The target is a putative DNA-binding domain-containing protein from Gammaproteobacteria, and the sequence used may be just one domain of it. The binding site combines a helical stretch with a nearby loop.

Target sequence: MQRALYQALLDGDGAAPAGLTTWNGSDPSYRFAVYRNNVMASLINALAENCPVLVQQVGDDFFRAMAAEFIRQHPPTSPVLAGYGARLPAWLADFPPLAEWPWLADLTQLELLCIEALHAADGEPARGAEPTLSADSTLRLHPSLRLFSSPFAVFSLWAAHQQDPAPTEWDPWRPEQVLLFRHQDDVRLIAIDAAERHFIRALQAERPLTHALAAAITQDAQFDARPALRRLHHYGLILCVSGRQET

Starting design, a 65-residue minibinder: MKKIEDYELLLKYVKKSQRAYFKFIIKQYKNGSFTEEQLKRSLKRHLKLSRYDKRFKKVLKEILK

Modelled complex:
Amino acid sequence: MQRALYQALLDGDGAAPAGLTTWNGSDPSYRFAVYRNNVMASLINALAENCPVLVQQVGDDFFRAMAAEFIRQHPPTSPVLAGYGARLPAWLADFPPLAEWPWLADLTQLELLCIEALHAADGEPARGAEPTLSADSTLRLHPSLRLFSSPFAVFSLWAAHQQDPAPTEWDPWRPEQVLLFRHQDDVRLIAIDAAERHFIRALQAERPLTHALAAAITQDAQFDARPALRRLHHYGLILCVSGRQET
Amino acid sequence: MKKIEDYELLLKYVKKSQRAYFKFIIKQYKNGSFTEEQLKRSLKRHLKLSRYDKRFKKVLKEILK
Repeated sequence: MQRALYQALLDGDGAAPAGLTTWNGSDPSYRFAVYRNNVMASLINALAENCPVLVQQVGDDFFRAMAAEFIRQHPPTSPVLAGYGARLPAWLADFPPLAEWPWLADLTQLELLCIEALHAADGEPARGAEPTLSADSTLRLHPSLRLFSSPFAVFSLWAAHQQDPAPTEWDPWRPEQVLLFRHQDDVRLIAIDAAERHFIRALQAERPLTHALAAAITQDAQFDARPALRRLHHYGLILCVSGRQET
Repeated sequence: MKKIEDYELLLKYVKKSQRAYFKFIIKQYKNGSFTEEQLKRSLKRHLKLSRYDKRFKKVLKEILK
């Protein structure tokens, strides 16, 4: 019943489901059309709230028309809409009207990762001084931590829209790597390089510290893990350290 | 109605890579999802996002007068 109602609401033919009536006997097709339009508008607004920079990039009129097309192709399967739109970046990458701006799909992915980080599980950071780590140490990192990589400068584009006035120069063809996480009920985004991204990815997979170092050094022979580890500790992103510790 | 045909004329002056964008926004106007003002805003916005030759800009200016 609920799935059939969602399909009817998103179908453009306007027919009311069988058995739908009004308390006063008025035409149920009109009342169903009003209900359908409100659901469509609510879904479009939810997507827009999650992707404000994308809305600014394509304009509100275009965004709303595009979102309607997306919703028809990927209707929600759950009343919980917090994760709705996860398919939007991949859909945008294959959406011909936006083919001239391939970075918009990655921008959308970045914005959705911010929403994911905000809704991530809590974790109790390890308290006290920085832990002493050894080659065999593994770390459990905070569930909100995300790594993002793009061949396009979408973090710079996103950051520009957080400022007033926005900087006027932007080169889309410069790759960017980003570390993002929740801190004090807000999302922090930090530009990082490829070596640090490989380091943190290995730590997030709970690989030994020596393995994470090797991964980073393969990218940059001069990699120094100490600033990266200090940042993780400073923001409370290390929940647990396992393995043998050294002084 | 004649304005719909005028907007469809723009398709002759856009690059192949731009055609899908214009088809999409013109479709929204034809099916009633866009008002003419919304179509015009989308056209003007695309001018800011992309480059066009002088012939396209001239035809668009005539349509929007």

On the target, Phe62, Ala65, Phe95, Pro96, Pro97 and Trp101 form a largely nonpolar surface, bordered by the acidic Asp61 and Glu100 and by the segment from Gln56 to Gly59. All structures and binding effects here come from computation, and none has been tested experimentally. Mutations are always in the binder, and each variant is compared with the parent, the best design so far.

The first variant is Q18Y+Q38E. Binder Gln18, in helix 2, rests against target Glu100, while Gln38, in helix 3, hydrogen-bonds to target Asp61. Predicted binding is reduced. Tyr18 reaches both Glu100 and Trp101, but Glu38 puts like charges together, and binder His46 and Ser50 lose their hydrogen bonds to Glu100. The two mutations cannot be separated here.

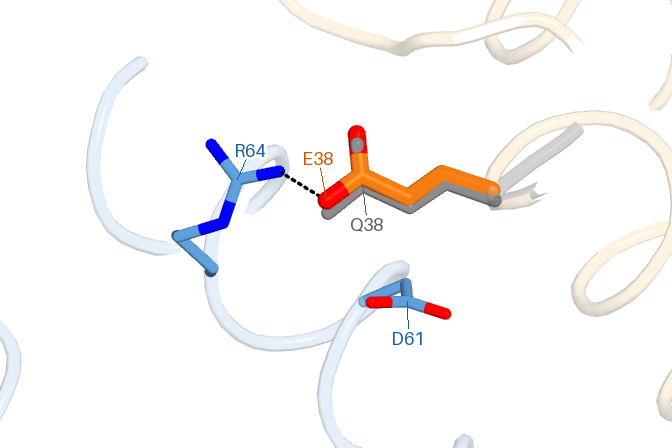
Q38E beside target Asp61 and Arg64, with the old side chain gray, the new one orange and target residues blue. In every panel, a dashed line is a polar contact in that particular model; the discussion ignores those that don't recur across predictions.

Y21L alters a helix 2 tyrosine that lies against target Phe62, Pro97 and Trp101. Predicted binding is essentially unchanged, and the parent stays. Leucine touches the same three residues, suggesting that nonpolar bulk matters here more than an aromatic ring.

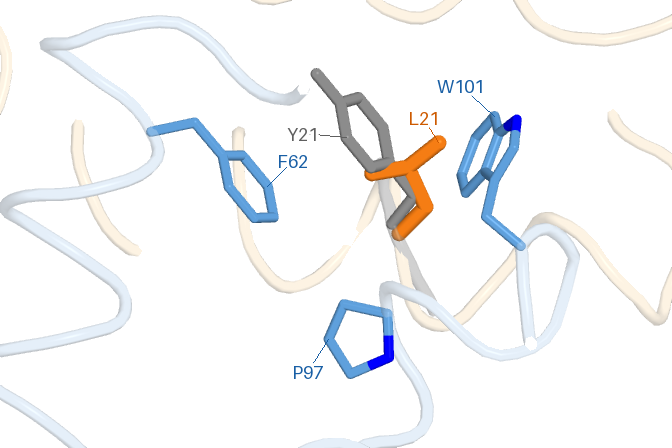
Y21L with target Phe62, Pro97 and Trp101.

Q38E on its own replaces the amide that hydrogen-bonds to target Asp61. The variant ranks about level with the parent. Glu38 sits near the like charge of Asp61 but forms a salt bridge with target Arg64, which may compensate.

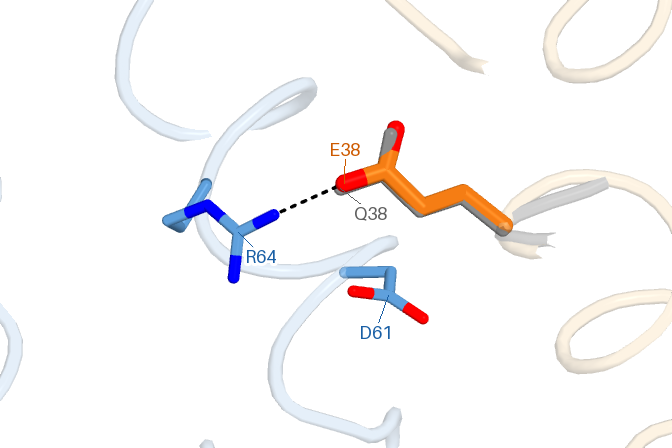
Q38E with target Asp61 and Arg64.

R45E reverses a charge in helix 3, where Arg45 hydrogen-bonds to the target backbone at Gln56 and Val58 and lies against Val58 and Gly59. It ranks far worse. Glu45 only grazes the site, and the bonds from binder His46 and Ser50 to target Glu100 also disappear. Arginine can donate hydrogen bonds to backbone carbonyls and glutamate cannot, which likely explains the loss.

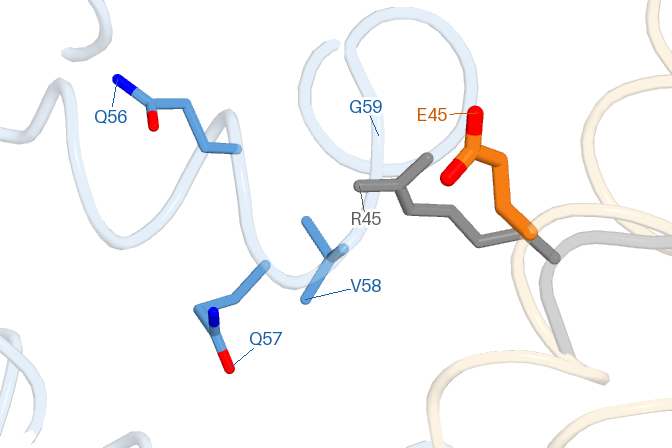
R45E with target Gln56, Gln57, Val58 and Gly59.

R19L+Y21L changes two helix 2 residues: Arg19, which has no lasting target contact, and Tyr21, on target Phe62, Pro97 and Trp101. Predicted binding is improved, and this becomes the parent. Leu21 keeps those contacts, and Leu19 makes none. Elsewhere, binder Arg51 gains a salt bridge to target Glu100 and leans on Trp101, while Ser17 takes over from His46 in hydrogen-bonding to Glu100. Since Y21L alone was neutral, R19L probably contributes indirectly, perhaps only in combination with it.

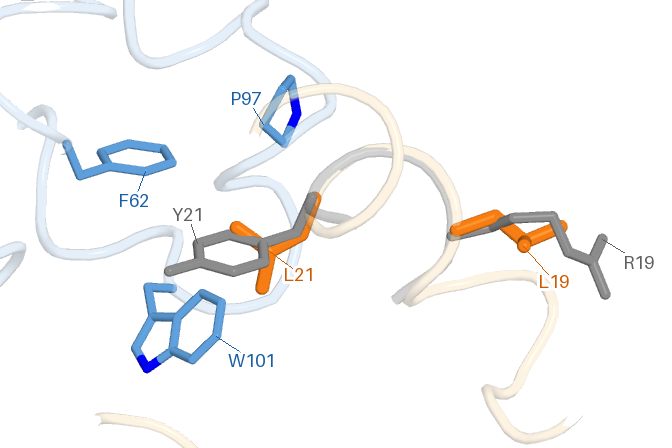
R19L+Y21L with target Phe62, Pro97 and Trp101.

S50N changes a binder loop residue that, in the new parent, has no consistent contact with the target. Predicted binding falls sharply. Asn50 just brushes target Trp101, and neighboring Arg51 loses both Glu100 and Trp101. The larger side chain may disturb the loop that positions Arg51.

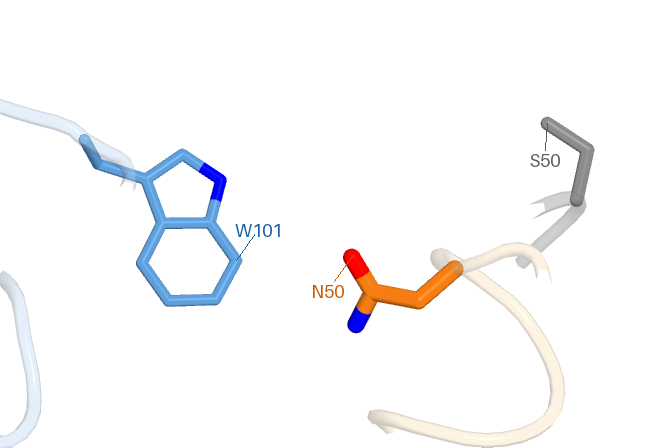
S50N near target Trp101, with the old binder overlaid on the new pose.

K44R exchanges one basic residue for another at a helix 3 position that stays clear of the target. The variant ranks worse. Arg44 also stays clear, yet Arg51 again lets go of target Glu100 and Trp101. That may account for the result, though the contacts do not show why it happens.

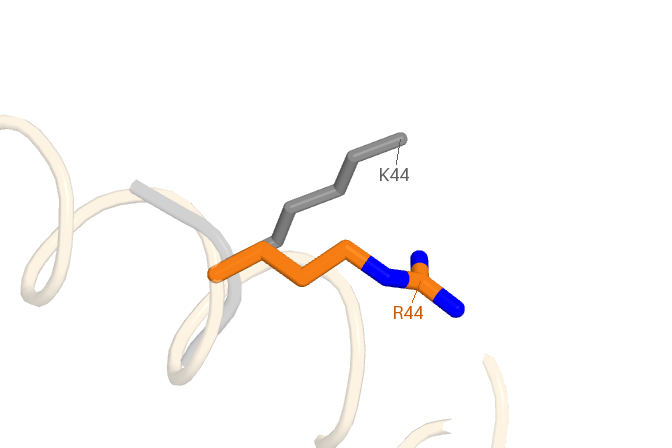
K44R, with no target residue near enough to be drawn.

L21K+R41D replaces the leucine on target Phe62, Pro97 and Trp101, along with the helix 3 arginine that forms a salt bridge to target Asp61. The pair is predicted to impair binding severely. Lys21 keeps Pro97 and pairs with Glu100 but leaves both aromatic rings, Asp41 finds no partner, and Arg51 loses its contacts. Lost nonpolar packing and lost charge pairing could each be responsible.

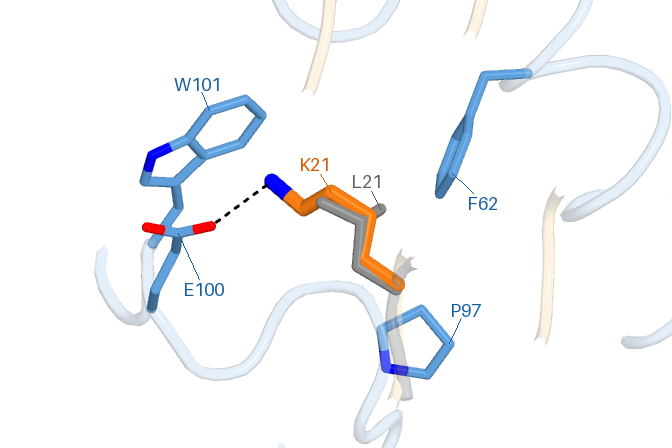
L21K with target Phe62, Pro97, Glu100 and Trp101.

A20L+F24V enlarges one helix 2 side chain and shrinks another. Ala20 sits against target Pro96 and Pro97, while Phe24 spans target Phe62, Ala65, Met66, Phe95 and Pro97. The variant ranks far below the parent. No reliable binding pose emerges, so its contacts cannot be read. Leucine may crowd the prolines, or valine may leave a cavity.

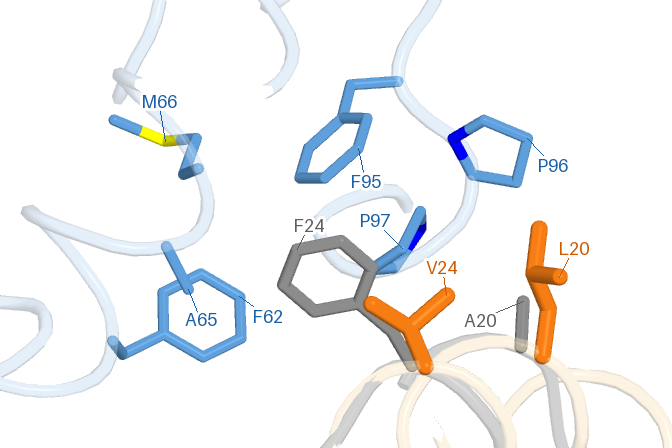
A20L+F24V overlaid on the earlier design's pose, with target Phe62, Ala65, Met66, Phe95, Pro96 and Pro97.

A20N+R45K changes the alanine on the two target prolines and the arginine now bonded to the target backbone at Gln56 and Gln57. Predicted binding is greatly reduced. Asn20 keeps only Pro96, and Lys45 lies on Val58 and Gly59 without the hydrogen bonds. Positive charge alone may be insufficient at position 45, although the polar asparagine could equally be at fault.

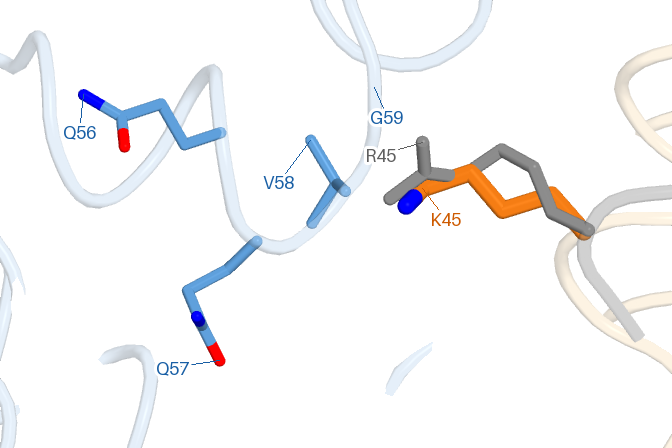
R45K with target Gln56, Gln57, Val58 and Gly59.

R45Q+L49Y replaces the same backbone-bonding arginine and a binder loop leucine that lightly touches target Trp101. This variant ranks much worse. Gln45 skims the target from Gln56 to Gly59, and Tyr49 has only faint contact with Gln56 and Gln57. Every replacement of Arg45 has lost the backbone bonds, which suggests a need for its long, multi-donor side chain, though L49Y may add to the damage.

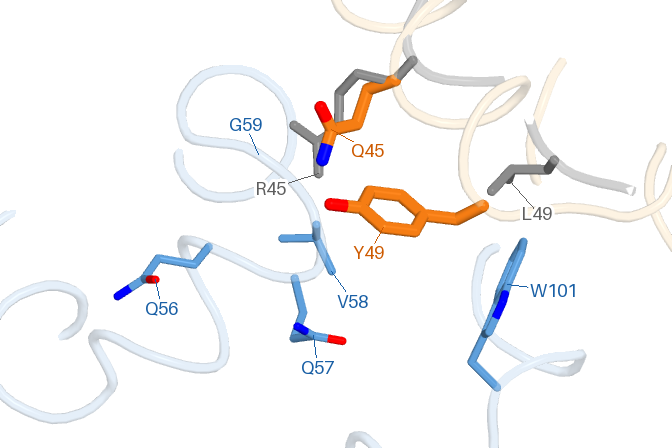
R45Q+L49Y with target Gln56, Gln57, Val58, Gly59 and Trp101.

Q38E is now made in the R19L+Y21L parent, where Gln38 still hydrogen-bonds to target Asp61. Predicted binding shows little change, and the mutation is not kept. Glu38 remains against Asp61, this time without an Arg64 salt bridge. That bridge is therefore probably not needed to explain the tolerance, and the glutamine's hydrogen bond seems to count for little.

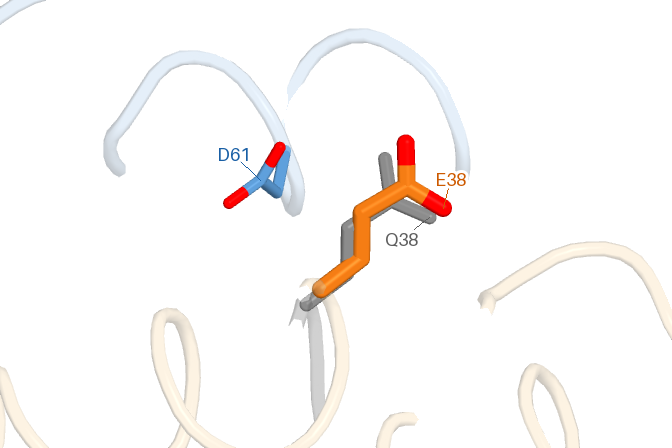
Q38E with target Asp61.

I25P changes a helix 2 isoleucine that rests on target Phe62. Predicted binding drops steeply. Pro25 hardly reaches Phe62. Proline also lacks the backbone NH that a helix uses for hydrogen bonding, so it may distort the binder's main contact helix.

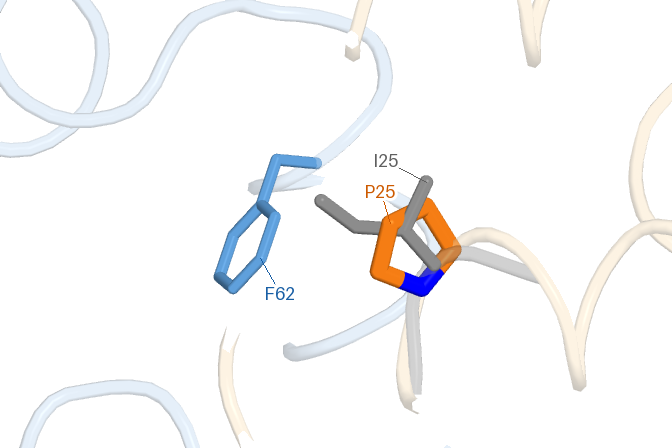
I25P with target Phe62.

Q18Y alone replaces a glutamine that now makes only glancing contact with target Glu100. It is predicted to improve binding and becomes the parent. Tyr18 lies against Glu100 and Trp101, and its broad ring plausibly extends the packed surface. Binder Ser17 loses its hydrogen bond to Glu100, and Arg51 trades its salt bridge for a bond to that residue's backbone. The same mutation ranked worse alongside Q38E in the starting design, so its value appears to depend on context.

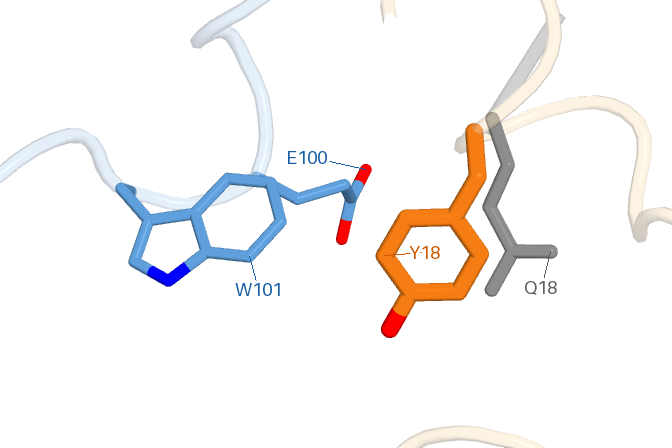
Q18Y with target Glu100 and Trp101.

Q38A+R51M removes the amide bonded to target Asp61 and the loop arginine that engages target Glu100 and Trp101. Predicted binding is strongly reduced. Ala38 still touches Asp61, but Met51 makes no sustained contact. Since position 38 tolerated glutamate, losing Arg51 is the likelier cause, though neither mutation is tested alone.

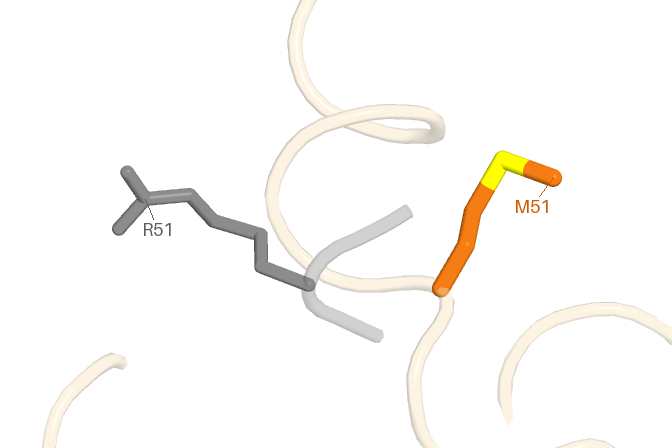
R51M, with the old binder overlaid on the new pose and no target residue near enough to be drawn.

The best design carries Q18Y+R19L+Y21L. It ranks far better than the start, and its interface is predicted with confidence.

Final sequence: MKKIEDYELLLKYVKKSYLALFKFIIKQYKNGSFTEEQLKRSLKRHLKLSRYDKRFKKVLKEILK

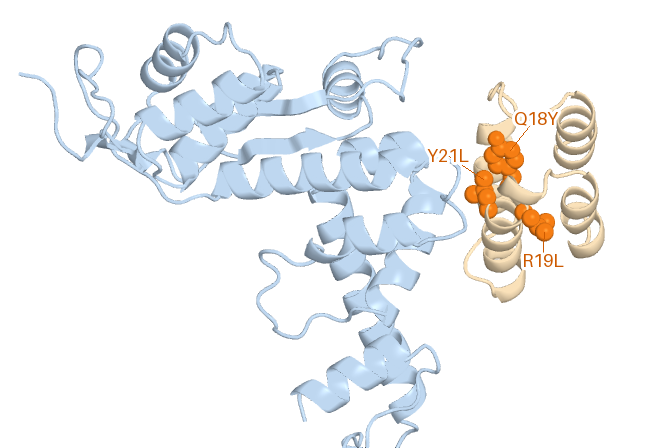
The final complex, with the target pale blue, the binder pale orange and side chains that differ from the start as orange spheres.

For this target, the predictions favor an unbroken helix 2 covering the nonpolar surface: small Ala20 on the target prolines, bulky Phe24 across Phe62 and Phe95, leucine or tyrosine at 21, and Ile25 on Phe62. In the improved background, Tyr18 extends this cover over target Glu100 and Trp101, with Leu19 retained outside the interface. At the rim they favor three binder arginines: Arg45 for the target backbone from Gln56 to Val58, Arg41 for Asp61, and Arg51 for Glu100 and Trp101. Position 38 accepts glutamine or glutamate, though glutamate fared worse when paired with Tyr18 in the starting design.

The clearest things to avoid are glutamate at 45, proline at 25, and changes such as S50N or K44R that dislodge Arg51. Charge at 21, an acid at 41, a larger residue at 20, a smaller one at 24 and methionine at 51 also look unfavorable, though that evidence comes only from paired mutations.